# Fitting a nanobody to the probable cyclase FGR4

How can one binder cover greasy side chains while satisfying the polar groups between them? This site on the probable cyclase FGR4 from Gibberella zeae mixes aromatic and aliphatic surfaces with charged residues and exposed backbone. Nothing here is measured: all structures and outcomes are computed predictions.

Target sequence: MAVSPEAAAIIQRKKAQYCRFADSNQWDRFDSIMLPSATFLFHNPDGSVITKGDIEYSWSSTKDWVAFFENEFKTMQTIHILGPAEMGQIAPDEIKAIWAVTYHAGTKEHQGGVHGTGGGHYHETWKKVGDDWFMESLRMERLYWKLLSV

Starting nanobody: QLQLVESGGGLVQAGGSLRLSCTASGSAFAMGWFRQGPGKEREFVAVIIVSSGSTYYVDSVKGRFTISRDNAKNTLYLQMNSLKSEDTAVYYCAAVDGDLKYGSFYWGKGTRVTVSS

This is the structural model for those sequences.
Amino acid sequence: MAVSPEAAAIIQRKKAQYCRFADSNQWDRFDSIMLPSATFLFHNPDGSVITKGDIEYSWSSTKDWVAFFENEFKTMQTIHILGPAEMGQIAPDEIKAIWAVTYHAGTKEHQGGVHGTGGGHYHETWKKVGDDWFMESLRMERLYWKLLSV
Amino acid sequence: QLQLVESGGGLVQAGGSLRLSCTASGSAFAMGWFRQGPGKEREFVAVIIVSSGSTYYVDSVKGRFTISRDNAKNTLYLQMNSLKSEDTAVYYCAAVDGDLKYGSFYWGKGTRVTVSS
Repeated sequence: MAVSPEAAAIIQRKKAQYCRFADSNQWDRFDSIMLPSATFLFHNPDGSVITKGDIEYSWSSTKDWVAFFENEFKTMQTIHILGPAEMGQIAPDEIKAIWAVTYHAGTKEHQGGVHGTGGGHYHETWKKVGDDWFMESLRMERLYWKLLSV
Repeated sequence: QLQLVESGGGLVQAGGSLRLSCTASGSAFAMGWFRQGPGKEREFVAVIIVSSGSTYYVDSVKGRFTISRDNAKNTLYLQMNSLKSEDTAVYYCAAVDGDLKYGSFYWGKGTRVTVSS
């Protein structure tokens, strides 16, 4: 079944806000985008989960996901750019969305330091709640991440 | 799991010098120093790119601070000369993983530097 224009517009707006809220460190606003019980998985192209030391990039709540990335973004500047969404209705109250993303991240001082760029695909499910839509799950398939000196 | 351990902080008079050290448990692409003063956000101080030896500094410390690294000991240094009261902060060693994985900064616990007038 085709995704309604109204549902598509809501999901597109909220995913754009996802990027802007992360880039502007507005972590308290993610509850307007995601269910409290949302799940998150970030993995490499070979399917292995992305890690930082012993921490796996896998979370079973929005609260835990927000807490981790809020801490990680304290010392960085970022910009996330999305391509157009692919959307499909998989149940009356559930929509699958796929987005290409590319992003830049680096140290906040503009006078040198560390800079990186990455990209991949977000694979999401969105759940209908009343007349609104919220992210239920996010699987980020990271295609690349490259660090550059500047 | 990359671990960073700082040392060398302390109390020093304005105009004085200190050298901070940071030992890393593994390889890094880049290592650096950040600092957080009272009531302020953590800010960038200096970075060295491990492979090239290239260094970068925030403007406020140029000519006074020197970042360097002993490759054999996997140890980062920050030589701080001509210290000023505004240099008072907790100084954090930072590193980016040398495996080019999804980019995350690793942080030490910090070492306190207090510059008295």

Numbering is sequential along each chain, with no antibody scheme. Each mutant is compared with the reference, the best design so far.

## Leu100 to Ser, Phe105 to Tyr

Should these edits go into affinity maturation?

Result: Yes; they boost predicted binding greatly, and both enter the reference. Leu100 only grazes the target, whereas Ser100 makes backbone hydrogen bonds with target Arg142 and Trp145. Tyr105 keeps a backbone bond to target Lys52, and its added hydroxyl allows a hydrogen bond to Thr107. Either edit could drive the gain.

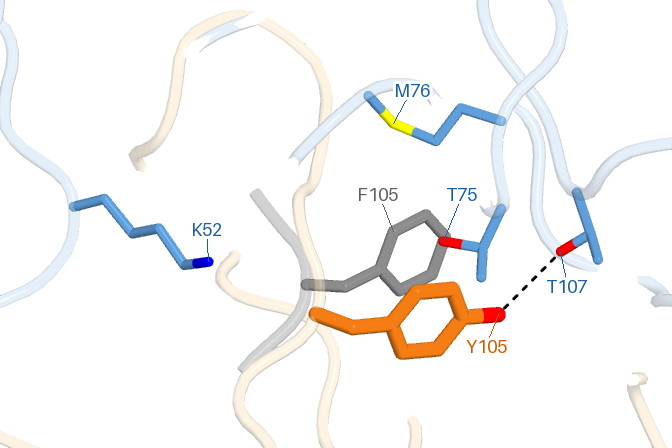
Phe105 to Tyr, old side chain gray and new orange, with target Lys52, Met76 and Thr107 in blue. Only one of the repeated predictions is pictured each time, with dashes for its possible hydrogen bonds; the text goes by what most predictions agree on, which may be fewer bonds.

## Gly98 to Glu, Lys101 to Leu, Tyr102 to Ile

What is this mutant's predicted effect on binding?

Result: Strongly positive; it becomes the reference. Glu98 adds packing against target Leu147. Leu101 retains target Phe42 and Tyr57 and adds Ile50 and Phe69, hydrophobic surroundings that plausibly suit leucine better than charged lysine. Ile102 keeps only target Phe73 and Met76 from tyrosine's broad footprint.

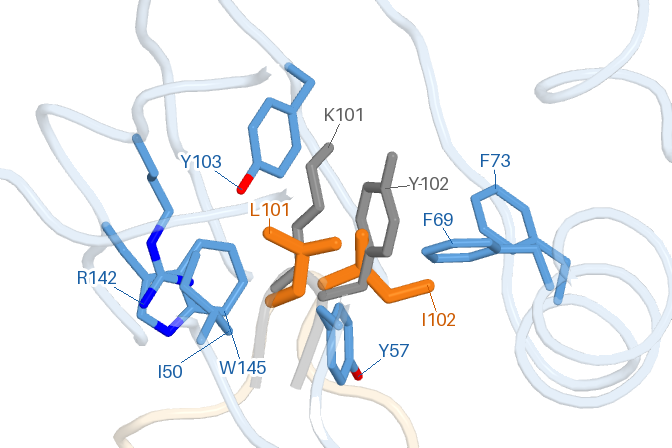
Lys101 to Leu and Tyr102 to Ile, with target Ile50, Tyr57, Phe69 and Phe73.

## Ile102 to Tyr

Would Ile102 to Tyr be expected to raise or lower binding?

Result: Neither, most likely; the reference stands. Tyrosine reaches beyond target Phe73 and Met76 to neighbours including Phe69 and Tyr103, and hydrogen-bonds to His80. These extra contacts bring no evident benefit, suggesting that the previous gain comes from binder position 98, 101 or both.

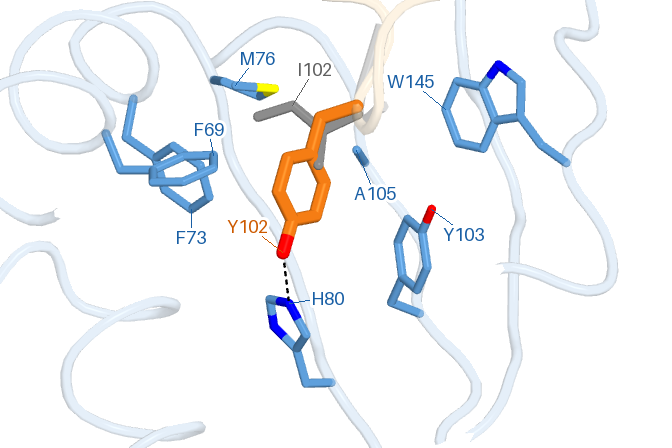
Ile102 to Tyr, with target Phe73, Met76 and His80.

## Val96 to Ile, Leu101 to Val, Ile102 to Tyr

How do these edits affect the thermodynamic favourability of binding?

Result: It is predicted to fall sharply. Ile96 trades target Leu147 for Val114, and the shorter Val101 no longer reaches target Phe69. Since Tyr102 alone is neutral, suspicion falls on one or both aliphatic swaps.

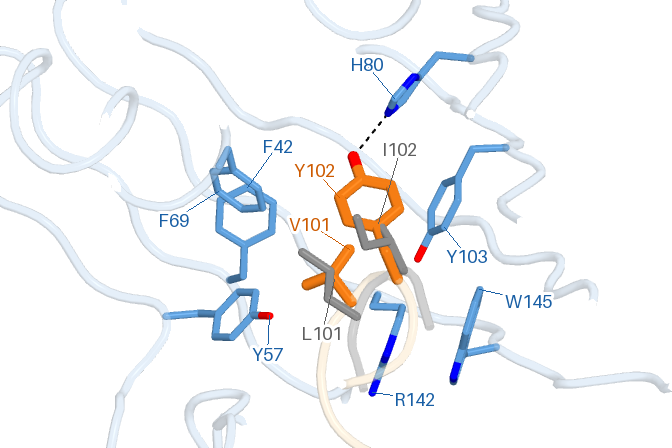
Ile102 to Tyr and Leu101 to Val, with target Phe42, Phe69 and His80.

## Glu98 to Phe, Tyr105 to Glu

Is binding enhanced in this mutant?

Result: No, predicted binding is greatly diminished. The mutant cannot be placed reliably, so its contacts are unknown. Glu98 ordinarily lies against target Leu147, and Tyr105 against target Met76 and Thr107. Losing that ring may be costly, but neither edit is isolated.

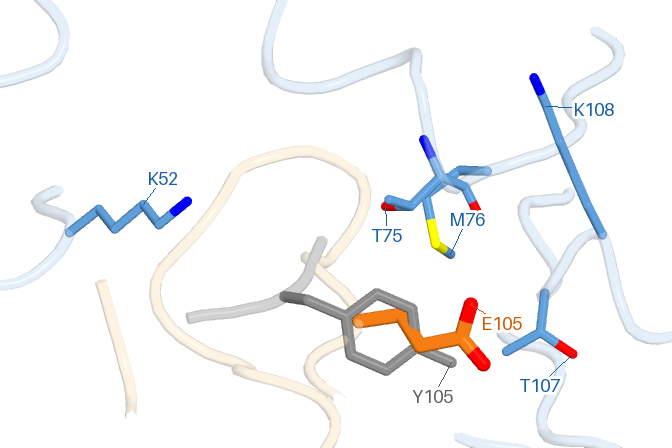
Tyr105 to Glu, with target Lys52, Met76 and Thr107.

## Tyr56 to Asn, Ser104 to Arg

Do these edits make the binder stickier?

Result: No, it is modelled as far less sticky, with no trustworthy bound arrangement. In the reference, Tyr56 covers target Gly112, Gly113 and Val150, while Ser104 hydrogen-bonds to target Lys52 and Glu72. Asparagine may be too short for the first role, or arginine too bulky for the second.

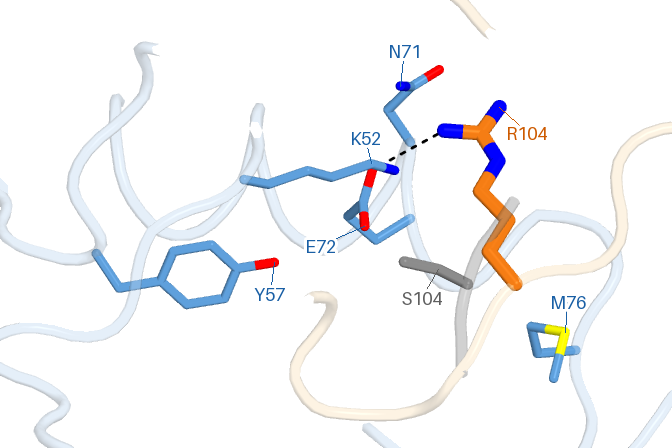
Ser104 to Arg, with target Lys52, Tyr57 and Glu72.

## Tyr56 to Ile, Tyr105 to Leu, Tyr106 to Ser

Do these edits belong in affinity maturation?

Result: No; they undermine predicted binding. Each removes a hydrogen bond to the target: from position 56 to the Val150 backbone, from 105 to Thr107, and from 106 to the Gly53 backbone. Packing thins too, so these tyrosines probably contribute through both ring and hydroxyl.

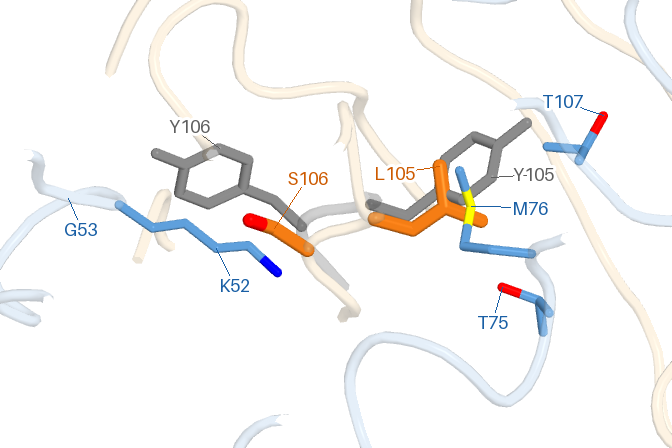
Tyr105 to Leu and Tyr106 to Ser, with target Lys52, Gly53 and Thr107.

## Glu98 to Trp, Ser100 to Gly

What effect is this pair expected to have on binding?

Result: Strongly negative. Trp98 lies along target Trp145, Lys146 and Leu147, and Gly100 gains a backbone bond with target Thr51, but both positions lose their backbone bonds to Trp145. Added bulk or glycine's flexibility may unsettle the binder loop.

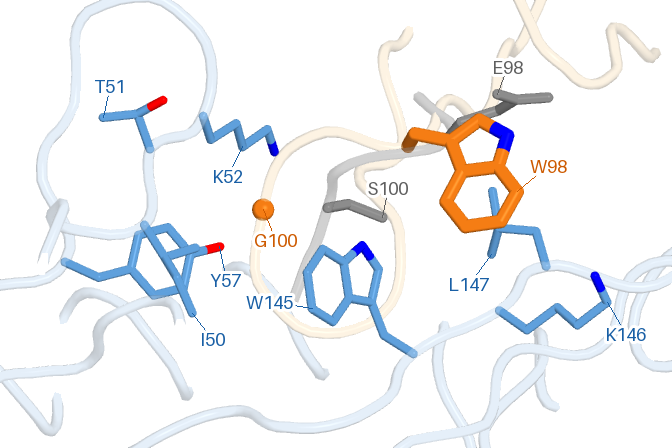
Ser100 to Gly and Glu98 to Trp, with target Thr51, Trp145 and Leu147.

## Ile102 to Val

Would Ile102 to Val raise or lower predicted binding?

Result: Neither; it stays about level, and the reference keeps isoleucine. Valine, one carbon smaller, holds on to target Phe73 but gives up Met76. This position appears tolerant of different hydrophobic shapes.

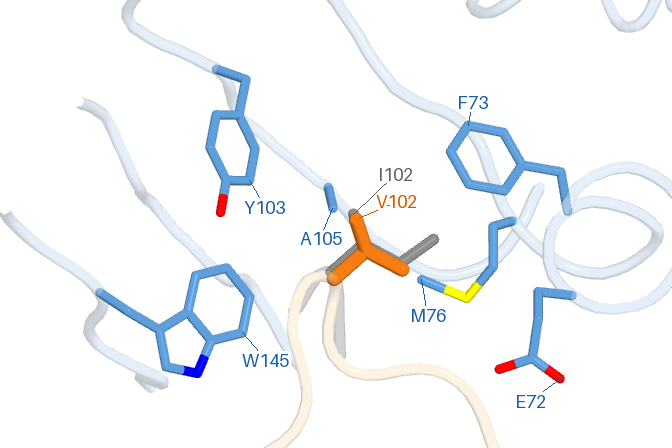
Ile102 to Val, with target Phe73, Met76 and Tyr103.

## Tyr105 to Leu

How does Tyr105 to Leu affect the favourability of binding?

Result: It is computed to drop steeply. Leucine preserves the backbone bond to target Lys52 but loses the Met76 packing and Thr107 hydrogen bond. This lone edit shows that the tyrosine side chain matters. The contacts do not explain why the earlier triple mutant containing Leu105 suffers less.

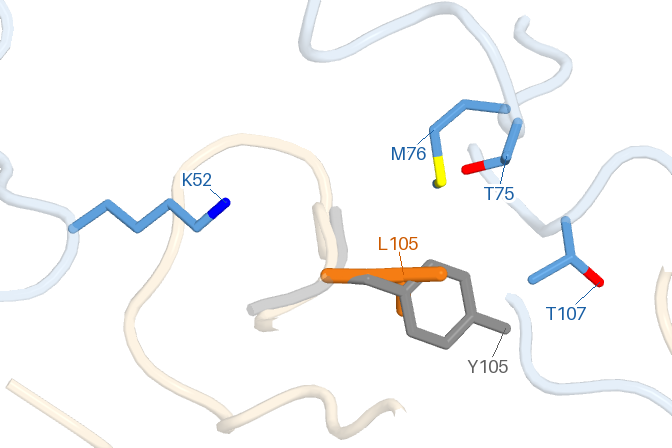
Tyr105 to Leu, with target Lys52, Met76 and Thr107.

## Ser100 to Gly, Ile102 to Val

Does this pair enhance binding?

Result: No, predicted binding is much diminished. Gly100 again exchanges a backbone bond to target Trp145 for one to Thr51, while Val102 still touches target Phe73 and Met76. Valine alone is neutral, so glycine is the likelier cause, perhaps by loosening the loop.

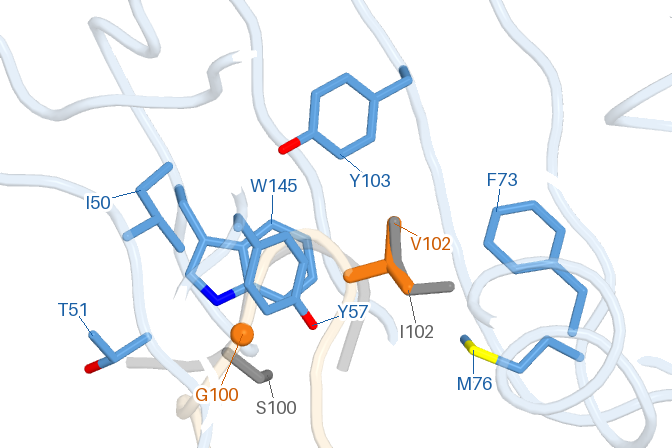
Ile102 to Val and Ser100 to Gly, with target Thr51, Phe73 and Trp145.

## Glu98 to Gly, Ile102 to Tyr, Tyr105 to Phe

Is this mutant stickier toward the target?

Result: No, it is expected to be far less sticky. Gly98 merely brushes target Trp145 and Leu147. Phe105 touches target Thr107 but has no hydroxyl to bond with it, and loses the Lys52 backbone bond. Tyr102 spreads widely again without compensating.

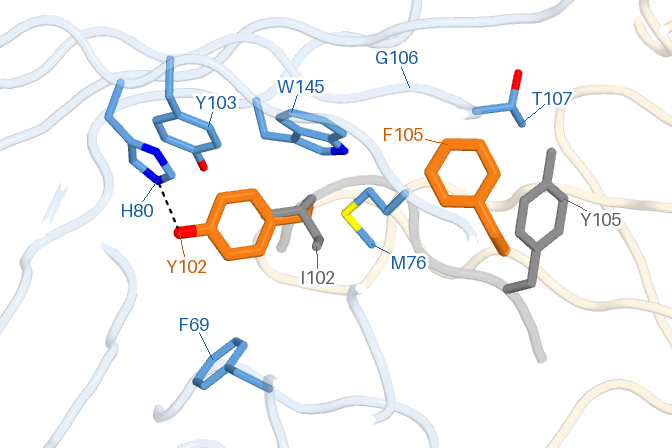
Ile102 to Tyr and Tyr105 to Phe, with target His80, Gly106 and Thr107.

## Asp99 to Tyr, Ser100 to Trp, Ser104 to Gln

Should affinity maturation take up these edits?

Result: No; they severely undermine predicted binding. Position 99 remains peripheral. Trp100 gains packing, including target Met76 and Leu147, but loses the Trp145 backbone bond. Gln104 swaps hydrogen bonds to target Lys52 and Glu72 for one to Tyr57. The small serines may fit this loop better.

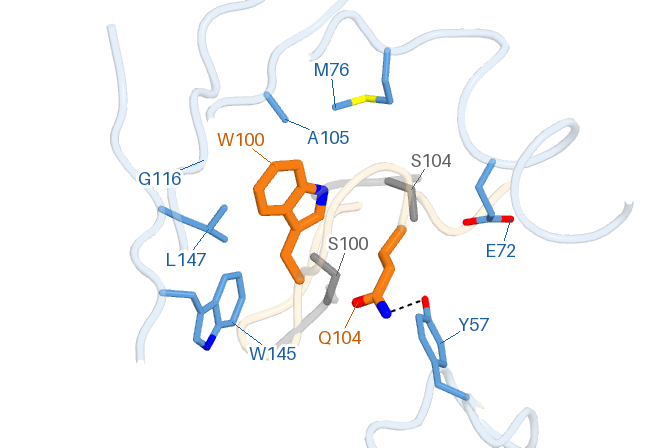
Ser100 to Trp and Ser104 to Gln, with target Tyr57, Glu72 and Trp145.

## Phe29 to Tyr, Asp99 to Gly, Ile102 to Val

What is the predicted effect on binding?

Result: Negative. Tyr29 gains hydrogen bonds to the target backbone at Leu147 and Ser149 but sheds packing against Val114, Leu148 and Ser149. Gly99 adds a backbone bond to target Arg142, and Val102 loses target Met76. Poorer packing at 29 or flexibility at 99 could be responsible.

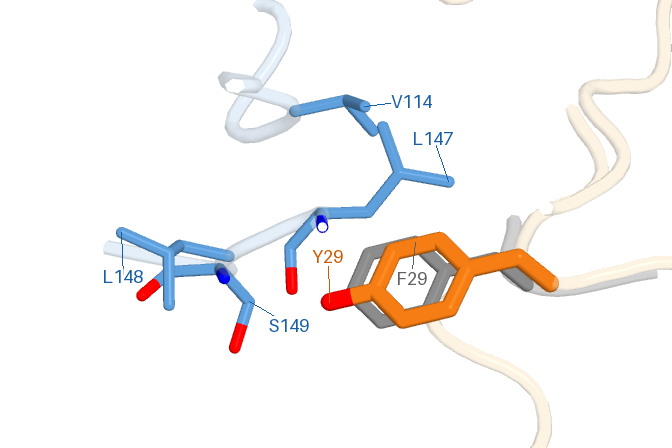
Phe29 to Tyr, with target Val114, Leu147, Leu148 and Ser149.

## Asp97 to Tyr

Would Asp97 to Tyr be expected to raise or lower binding?

Result: Raise it, most likely; this mutant becomes the reference. Both side chains only skim target Leu147, so direct contacts do not explain the gain. It may be indirect, since binder Asp99 now meets target Lys52 and hydrogen-bonds to the Gly53 backbone.

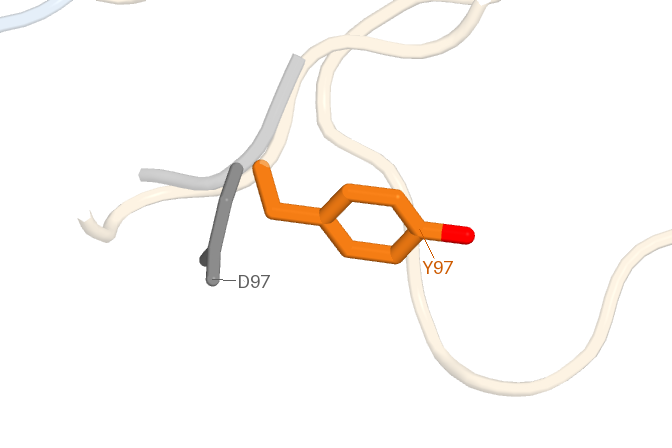
Asp97 to Tyr, with no target residue near enough to draw.

## Tyr56 to Val, Leu101 to Asp, Tyr105 to Gln

What happens to the favourability of binding in this mutant?

Result: It is predicted to fall a long way, and no dependable complex emerges. Two interface tyrosines disappear, and aspartate would bring charge to leucine's place among target Phe42, Tyr57 and Phe69. Any of these could contribute.

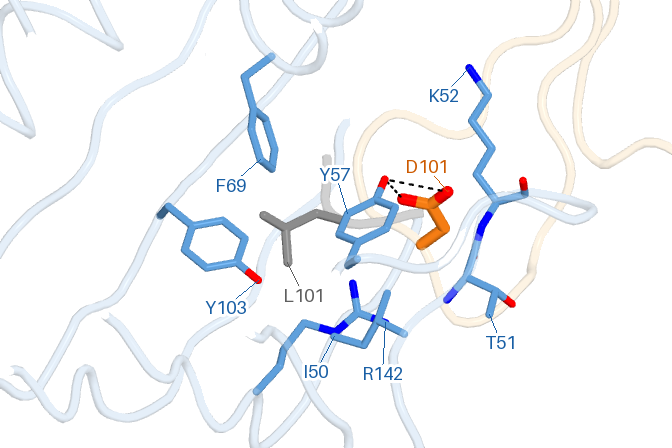
Leu101 to Asp, with target Tyr57, Phe69 and Tyr103.

## What does this target want from a binder?

The best design carries Tyr97, Glu98, Ser100, Leu101, Ile102 and Tyr105, and is predicted to bind far better than the start.

Final sequence: QLQLVESGGGLVQAGGSLRLSCTASGSAFAMGWFRQGPGKEREFVAVIIVSSGSTYYVDSVKGRFTISRDNAKNTLYLQMNSLKSEDTAVYYCAAVYEDSLIGSYYWGKGTRVTVSS

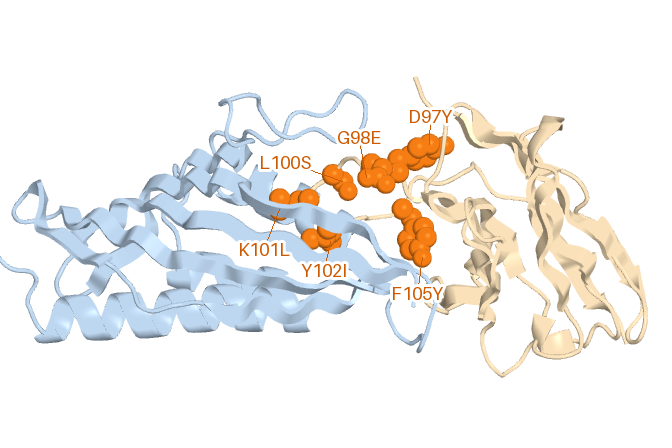
The final complex, target pale blue and binder pale orange, with changed side chains as orange spheres.

The predictions favor an interface built around binder residues 98 to 106. The clearest preference is tyrosine at 105, pairing a ring against target Met76 with a hydrogen bond to Thr107. Tyrosine at 97 also helps, for unclear reasons, while 102 accepts isoleucine, valine or tyrosine.

Combined edits suggest leucine at binder position 101 for the target's aromatic patch, small polar serines at 100 and 104, and glutamate at 98, supported by binder Phe29, Tyr56, Val96 and Tyr106. The predictions disfavor glycine or bulk at 100, long side chains at 104, charge at 101 and removal of the interface tyrosines. More contacts alone do not ensure better predicted binding.